# Fitting a nanobody to a phage tail assembly chaperone

An aspartate sits on a loop between helices of the phage XkdN-like tail assembly chaperone (TAC) from Paenibacillus aquistagni. It belongs to a site that mixes acidic and hydrophobic side chains, and our binder is a nanobody modelled against that site.

Target sequence: MNRDPRLTLADLVAKKLQKQEKKRKTKDYFVPSLEGNVLIEQPEEAIVLKSMDMMGDGNLTSIVAAYDYLIYNSIAVFRDPELHKEYEIIDPIDIVSALLELNERFQIGEAITKMSGIEDLGNDVKN

Starting nanobody: DVQLQASGGGSVQAGGSLRLSCVASQNFSSVILLGWYRQVPGSQRERVALIIGRNTTYAGSVEGRFTISRDNAKNSIYLQMNNLKPEDSAVYYCRATFSRIYWGQGTQVTVSS

Predicted structure:
Amino acid sequence: MNRDPRLTLADLVAKKLQKQEKKRKTKDYFVPSLEGNVLIEQPEEAIVLKSMDMMGDGNLTSIVAAYDYLIYNSIAVFRDPELHKEYEIIDPIDIVSALLELNERFQIGEAITKMSGIEDLGNDVKN
Amino acid sequence: DVQLQASGGGSVQAGGSLRLSCVASQNFSSVILLGWYRQVPGSQRERVALIIGRNTTYAGSVEGRFTISRDNAKNSIYLQMNNLKPEDSAVYYCRATFSRIYWGQGTQVTVSS
Repeated sequence: MNRDPRLTLADLVAKKLQKQEKKRKTKDYFVPSLEGNVLIEQPEEAIVLKSMDMMGDGNLTSIVAAYDYLIYNSIAVFRDPELHKEYEIIDPIDIVSALLELNERFQIGEAITKMSGIEDLGNDVKN
Repeated sequence: DVQLQASGGGSVQAGGSLRLSCVASQNFSSVILLGWYRQVPGSQRERVALIIGRNTTYAGSVEGRFTISRDNAKNSIYLQMNNLKPEDSAVYYCRATFSRIYWGQGTQVTVSS
């Protein structure tokens, strides 16, 4: 009875709901340009995968764009419409470069990647 | 969930002062966008004062009269309202952005002529 138990549709639905309710890791991160902390929330898997696709050509511009995407989707305050309004942001992603210096975008993007546990995926390709 | 509890409203004569308080149920030392809004019946909720990281912004109608501040140790933000005018009468709501946007329940301010 313990060998390969049959999954029902109800079991699959319950597993999906449990995964959606699983609390994401969070991390306070000090940002010198803001003289304060932001709350980083571990991004959803789809966000991480898209960022990897964006940086796949290895160009620095693509890497920075992927980090901006990760930052935007991992730090709720950057998605707040009142912040966009105060900084007159038209394209929401531009809030990241409006508030953060280039080095902070790299550092925070790296921190989010490490938090997601996928930083090692590229090593298998280099062999 | 985060709960924001607003207090300090009341009735006051024009020229008077009130101090609003808002206490968060969670640590907000990492929160960089928080502040106060107000609403009169039939109108949209309007910005009164915001803290954005190291910066503050005020609606033009309250600048010089209102001061926003925060005390991270008490998980609180405040709005000191001086030289109150009848047009400042409204329900005042605190707002903070954690993992999502949270609003306080509101506190009524009524300024008499």

All structures and binding outcomes here come from computed models of the complex, not from measurements. Numbering runs sequentially along each chain, without an antibody scheme.

The aspartate is target D80, initially met by L33 from the binder's CDR1 loop and R95, T97 and I101 from CDR3. CDR1 also reaches target strand residues D28 and N37, while CDR2 spans target E35 and the helix carrying L83, E86 and Y87.

## Across the strands and helices

Problem: What does S30->M + L50->V, in CDR1 and CDR2, do to the starting nanobody?

Solution: It is predicted to bind far worse. Binder S30 originally hydrogen-bonds to target D28, and L50 rests against target E86. Methionine lacks serine's hydroxyl and valine shortens leucine's reach, but without a reliable model of the complex these explanations are tentative.

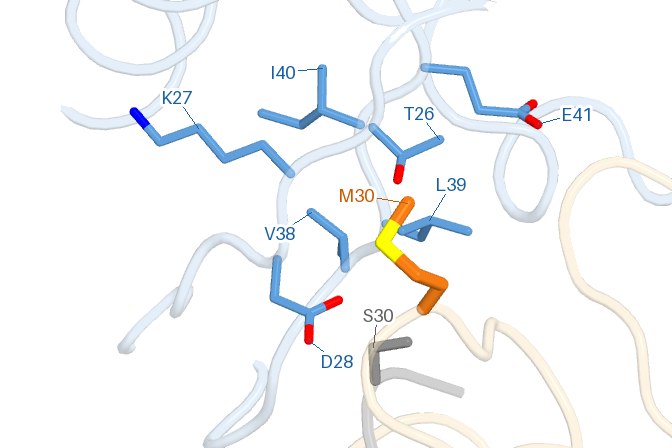
S30->M overlaid on the earlier pose near target D28, V38 and L39, with the old side chain gray, the new orange and target residues blue. Only one of the repeated predictions is pictured each time, with dashes for its possible hydrogen bonds; the discussion ignores those that don't recur across predictions.

Problem: How about I52->V + T97->N, in CDR2 and CDR3?

Solution: Predicted binding is far worse, with no dependable docking arrangement. Binder I52 normally lies against target L83, E86 and Y87, while T97 touches target V77 and hydrogen-bonds to D80. Either substitution could remove useful hydrophobic surface.

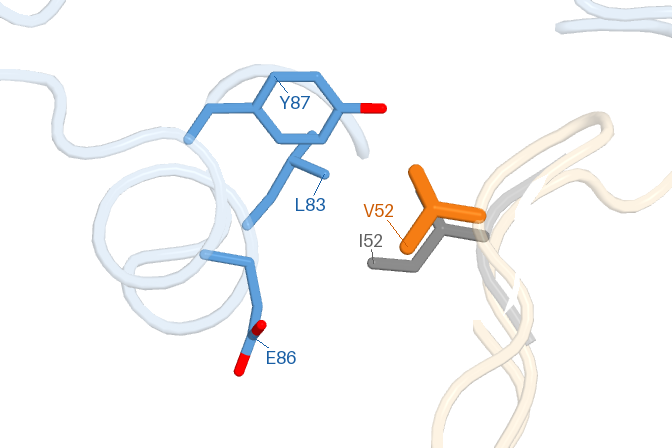
I52->V beside target L83, E86 and Y87.

## The edges of CDR1 and CDR2

Problem: What follows from S29->Y in CDR1 + N55->R in CDR2?

Solution: This design is predicted to bind far better and becomes the best design so far. Both old residues only graze the target. Now Y29 makes a backbone hydrogen bond with target N37, the longer R55 hydrogen-bonds to target Y87, and binder S30 gains contact with target L39. Either substitution could be responsible.

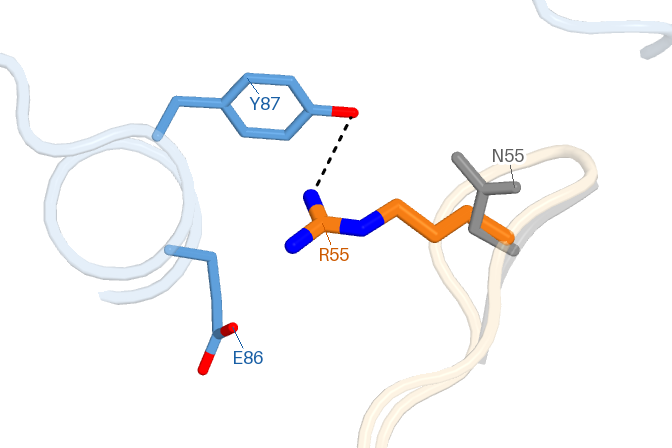
N55->R beside target E86 and Y87.

Problem: At those same positions, what does Y29->S + R55->K do?

Solution: The pair is predicted to bind worse and is dropped. S29 loses the bond to target N37, and K55 only brushes target Y87. Lysine keeps the charge, so arginine's branched hydrogen-bonding tip may matter, although CDR1 also loses packing against target V38 and L39.

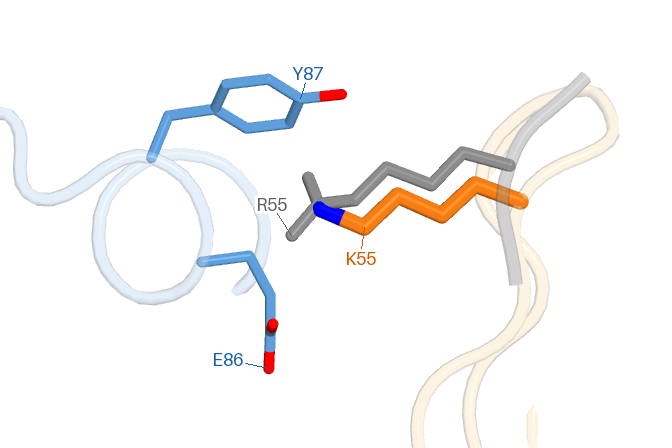
R55->K beside target E86 and Y87.

## CDR2 at the strand glutamate

Problem: How does R54->V in CDR2 + S99->D in CDR3 fare?

Solution: Predicted binding stays about the same, and neither is kept. V54 still touches target E35 but gives up arginine's salt bridge to it and the backbone hydrogen bond with target L34. D99 puts negative charge near target E41. These apparent penalties together cost surprisingly little.

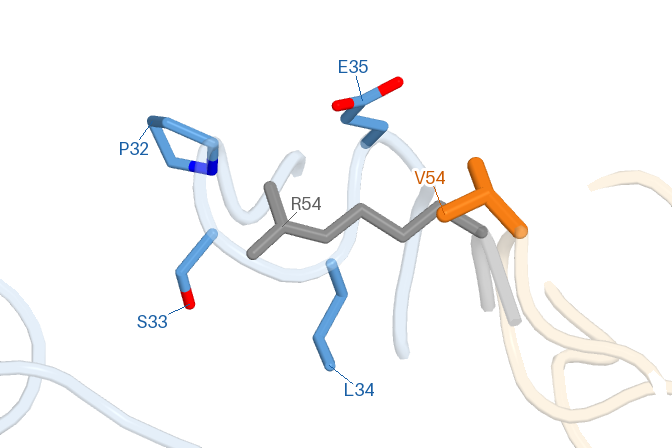
R54->V beside target L34 and E35.

Problem: And V31->I + R54->T, in CDR1 and CDR2?

Solution: This one is predicted to bind worse. Position 31 skims target N37 either way, and T54, like valine, retains only packing on target E35. Binder S30 loses contact with target N37 and L39, which may contribute, even as Y29 gains packing on that asparagine.

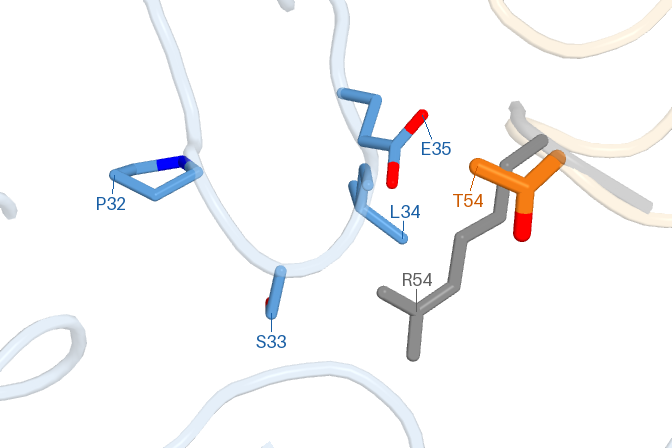
R54->T beside target L34 and E35.

Problem: What happens with R54->V + F98->Y, the latter in CDR3?

Solution: The design is predicted to bind better, and both substitutions carry forward. V54 again touches target E35 without a salt bridge, while either ring at 98 scarcely reaches target A76. Those contacts do not explain the gain, though new packing of binder Y29 against target D28 and N37 might.

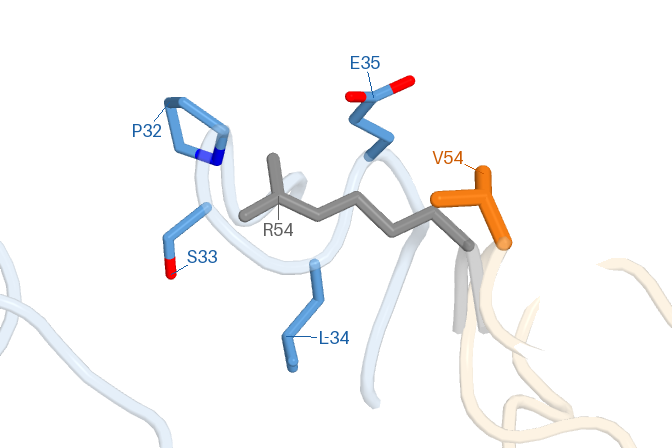
R54->V with target S33, L34 and E35.

## CDR1 and its neighboring loops

Problem: What is the effect of L33->G in CDR1 + R55->V in CDR2?

Solution: Binding is predicted to be far worse, and the nanobody's placement becomes uncertain. Glycine removes the side chain that covers target V77, D80 and L83, and valine cannot reproduce arginine's hydrogen bond to target Y87. Both losses plausibly hurt.

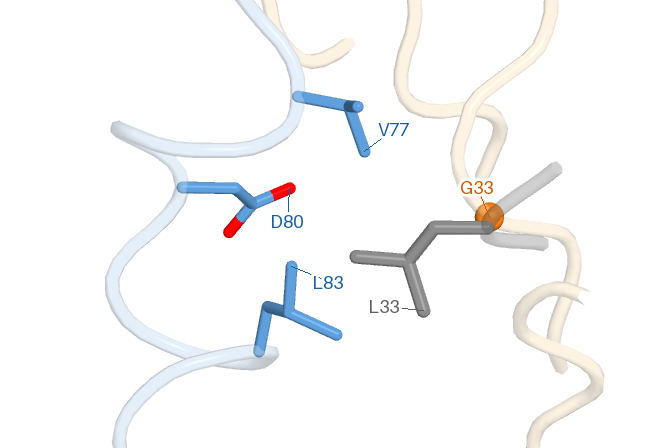
L33->G overlaid on the earlier pose near target V77, D80 and L83.

Problem: What about smaller residues in CDR1 and CDR3, Y29->S + S99->G?

Solution: Predicted binding hardly moves, so the best design so far stands. S29 gives up tyrosine's packing on target D28 and N37, and position 99 remains peripheral. Binder S30 trades its hydrogen bond to target D28 for a backbone bond with N37, and binder I32 gains target L34 and G36, suggesting that CDR1 can compensate.

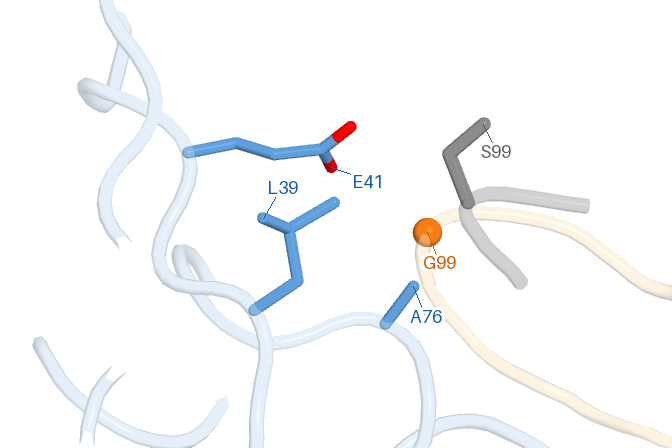
S99->G beside target L39, E41 and A76.

Problem: How does the binder respond to V31->T + T97->L in the same loops?

Solution: It is predicted to bind far worse, with no trustworthy pose. V31 has little contact to lose, so suspicion falls on position 97, where leucine adds bulk beside target V77 and removes the hydroxyl available to target D80.

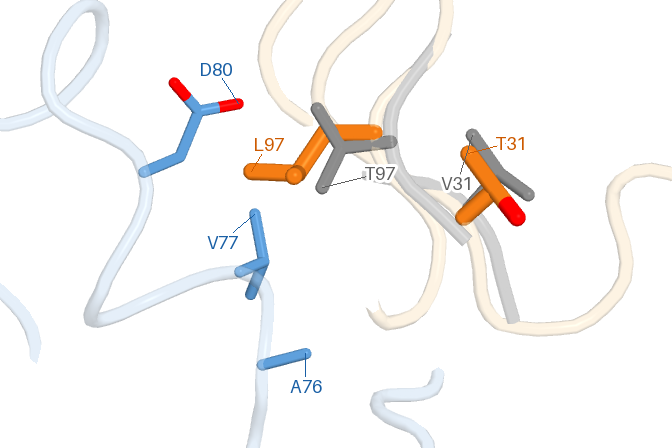
T97->L + V31->T overlaid on the earlier pose, with target A76, V77 and D80.

Problem: What comes of V54->I in CDR2 + Y98->K in CDR3?

Solution: The design is predicted to bind about equally well and is not adopted. I54 keeps contact with target E35, while K98 gains a salt bridge to target D28 and packing on L39. However, binder Y29 and S30 lose their interactions with that aspartate, perhaps cancelling the benefit.

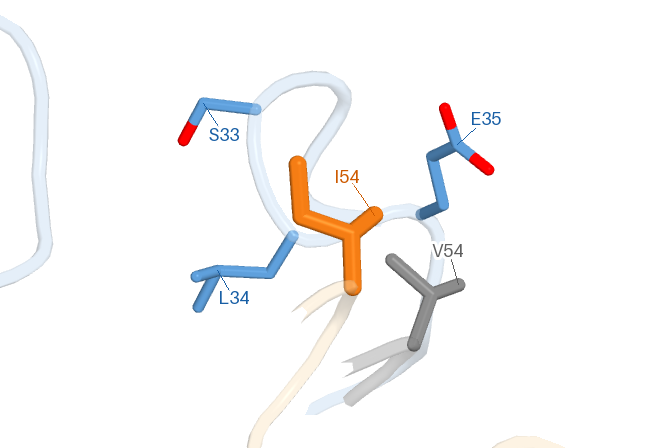
V54->I beside target L34 and E35.

Problem: What if CDR1 and CDR3 serines turn hydrophobic, with S30->V + S99->F?

Solution: The prediction is far worse binding, and no convincing complex emerges. Valine lacks the hydroxyl that S30 offers target D28. Phenylalanine may also crowd target E41 and A76, which serine only brushes.

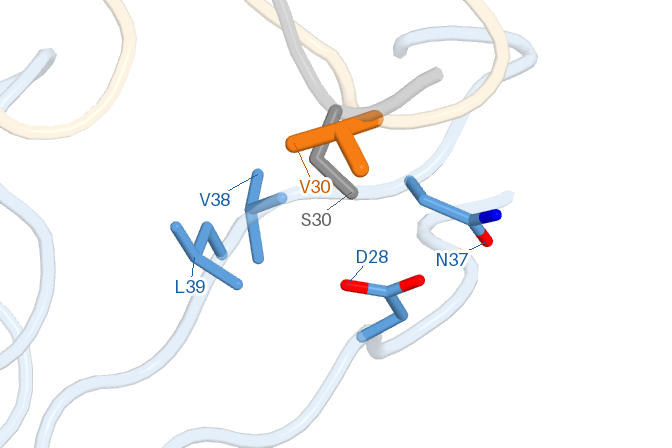
S30->V beside target D28, N37, V38 and L39.

Problem: Within CDR1 alone, what does Y29->L + I32->T do?

Solution: It is predicted to bind worse. L29 loses tyrosine's packing against target D28 and N37, and the smaller, more polar T32 hardly reaches target V77, where isoleucine rests. Binder I101 also loses contact with target D80, consistent with a looser fit.

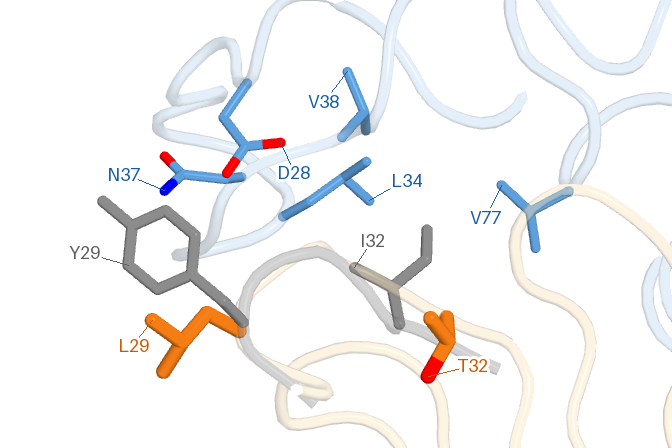
I32->T + Y29->L with target D28, N37 and V77.

## Around the loop aspartate and the hydrophobic patch

Problem: Where does L50->T in CDR2 + T97->E in CDR3 lead?

Solution: Predicted binding is far worse, leaving no reliable pose to inspect. Glutamate would replace a hydrogen-bond donor to target D80 with a repelling charge, and threonine may not match leucine's packing on target E86.

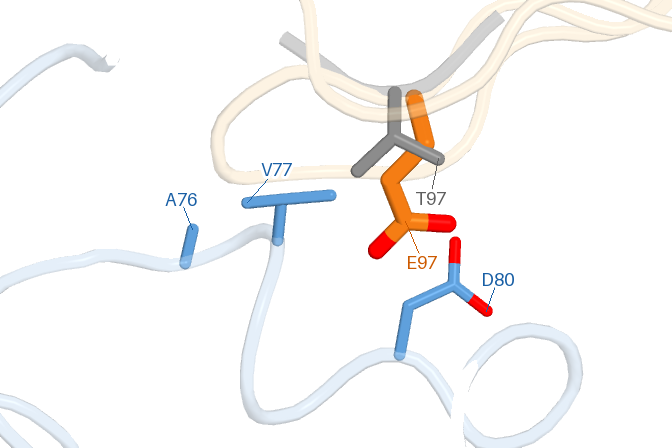
T97->E overlaid on the earlier pose near target A76, V77 and D80.

Problem: How do rings fare in those loops, with L50->H + I101->Y?

Solution: They are predicted to make binding far worse, and the docking is uncertain. The original aliphatic side chains lie against target E86 and D80, respectively. Flat, more polar rings may fit one or both spaces poorly.

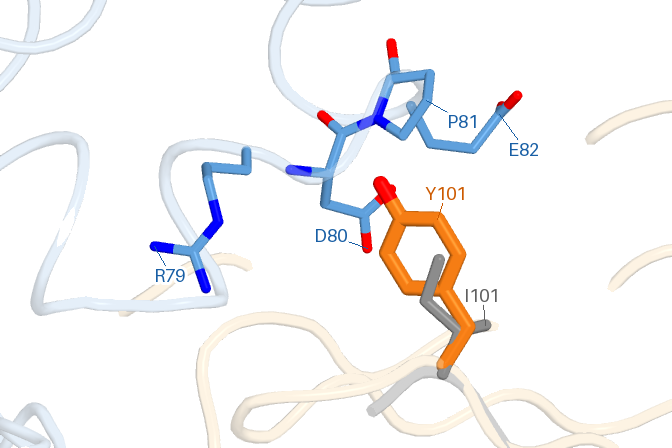
I101->Y overlaid on the earlier pose near target R79, D80, P81 and E82.

Problem: What does I32->L in CDR1 + T57->S in CDR2 change?

Solution: The result is predicted to bind better and becomes the best design so far. L32 keeps isoleucine's contact with target V77 and adds L34 and V38, while S57 preserves threonine's hydrogen bond to target E86. Binder V54 also recovers the backbone bond with target L34. Leucine's branching probably suits this hydrophobic patch, though its effect is not isolated.

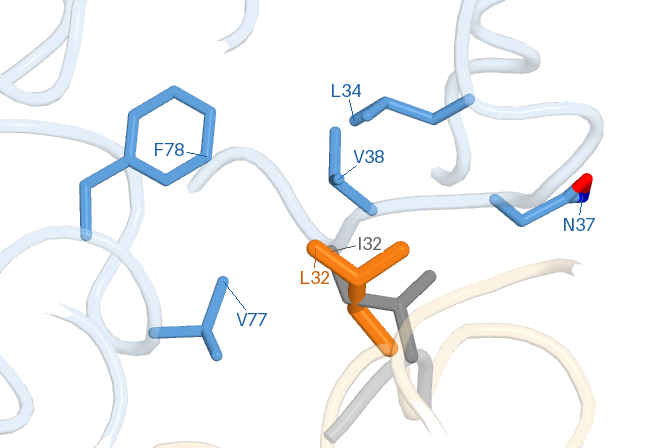
I32->L among target L34, V38, V77 and F78.

## The tip of CDR3

Problem: What happens when S99->D + R100->G makes CDR3 more negative?

Solution: Predicted binding is essentially unchanged, and the pair is left behind. S99, which now hydrogen-bonds to target E41, gives way to a like charge beside it. R100 has no lasting contact and G100 only grazes target A76. Binder V54 loses its backbone bond at little apparent cost.

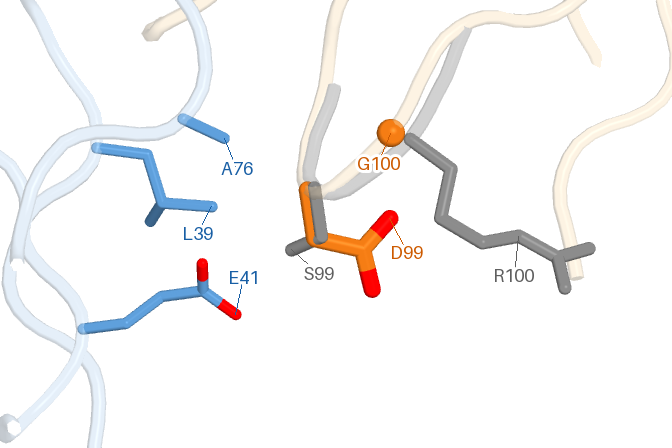
S99->D + R100->G near target L39, E41 and A76.

Problem: What about T56->P in CDR2 + S99->D?

Solution: This design is also predicted to bind about the same and is not kept. Neither residue at 56 engages the target steadily. D99 again sits near target E41, binder R47 loses its salt bridge to target E86, and binder S30 loses some strand packing. The contacts do not explain this tolerance.

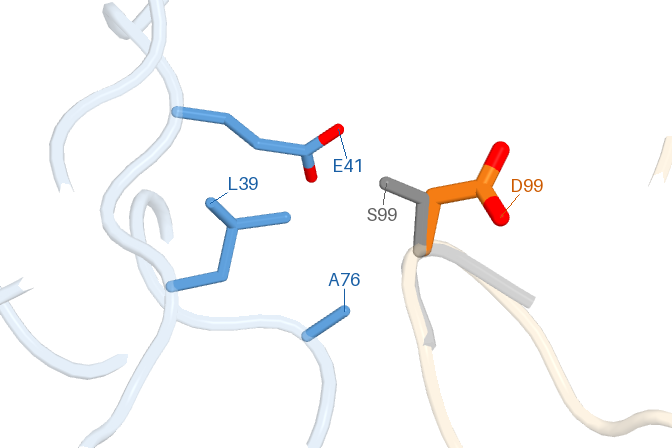
S99->D beside target L39, E41 and A76.

## The whole interface

The best design overall carries S29->Y + I32->L + R54->V + N55->R + T57->S + F98->Y. It is predicted to bind far better than the start, with a confidently modelled interface.

Final nanobody: DVQLQASGGGSVQAGGSLRLSCVASQNFYSVLLLGWYRQVPGSQRERVALIIGVRTSYAGSVEGRFTISRDNAKNSIYLQMNNLKPEDSAVYYCRATYSRIYWGQGTQVTVSS

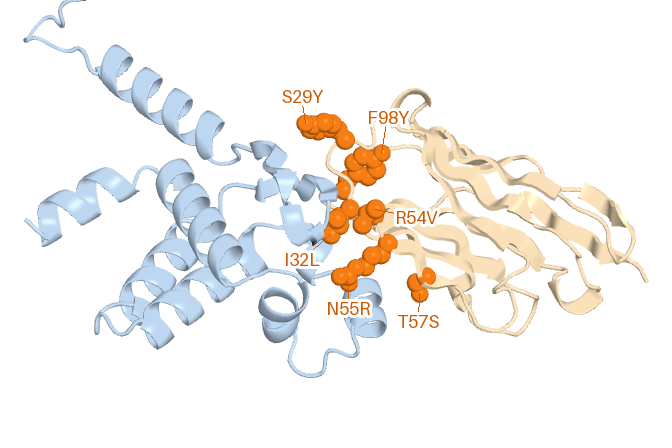
The final complex, with the target pale blue, the binder pale orange and side chains that differ from the start as orange spheres.

The predictions favor aliphatic side chains at the center: binder L32 against target L34, V38 and V77, with binder L33, L50, I52 and I101 covering the helices and loop. They also favor small hydroxyl-bearing residues facing the aspartates, binder S30 at target D28 and T97 at target D80. Binder R95 and framework Y37 and R47 meet target D80, E82 and E86, respectively, but are never varied.

At the edges, the favored pairing is binder Y29 on the strands with R55 reaching target Y87, although the tyrosine is dispensable in one combination. Binder position 54 accepts valine or isoleucine, and 99 tolerates glycine or aspartate, so charge matching alone is a poor guide to this acidic surface.

The models argue against stripping the side chain from binder 33, making 32 polar, making 30 hydrophobic, or replacing L50, I52, T97 or I101. Because the substitutions come in pairs, these warnings are firmest at 30, 50 and 97, where different replacements repeatedly accompany far worse predicted binding.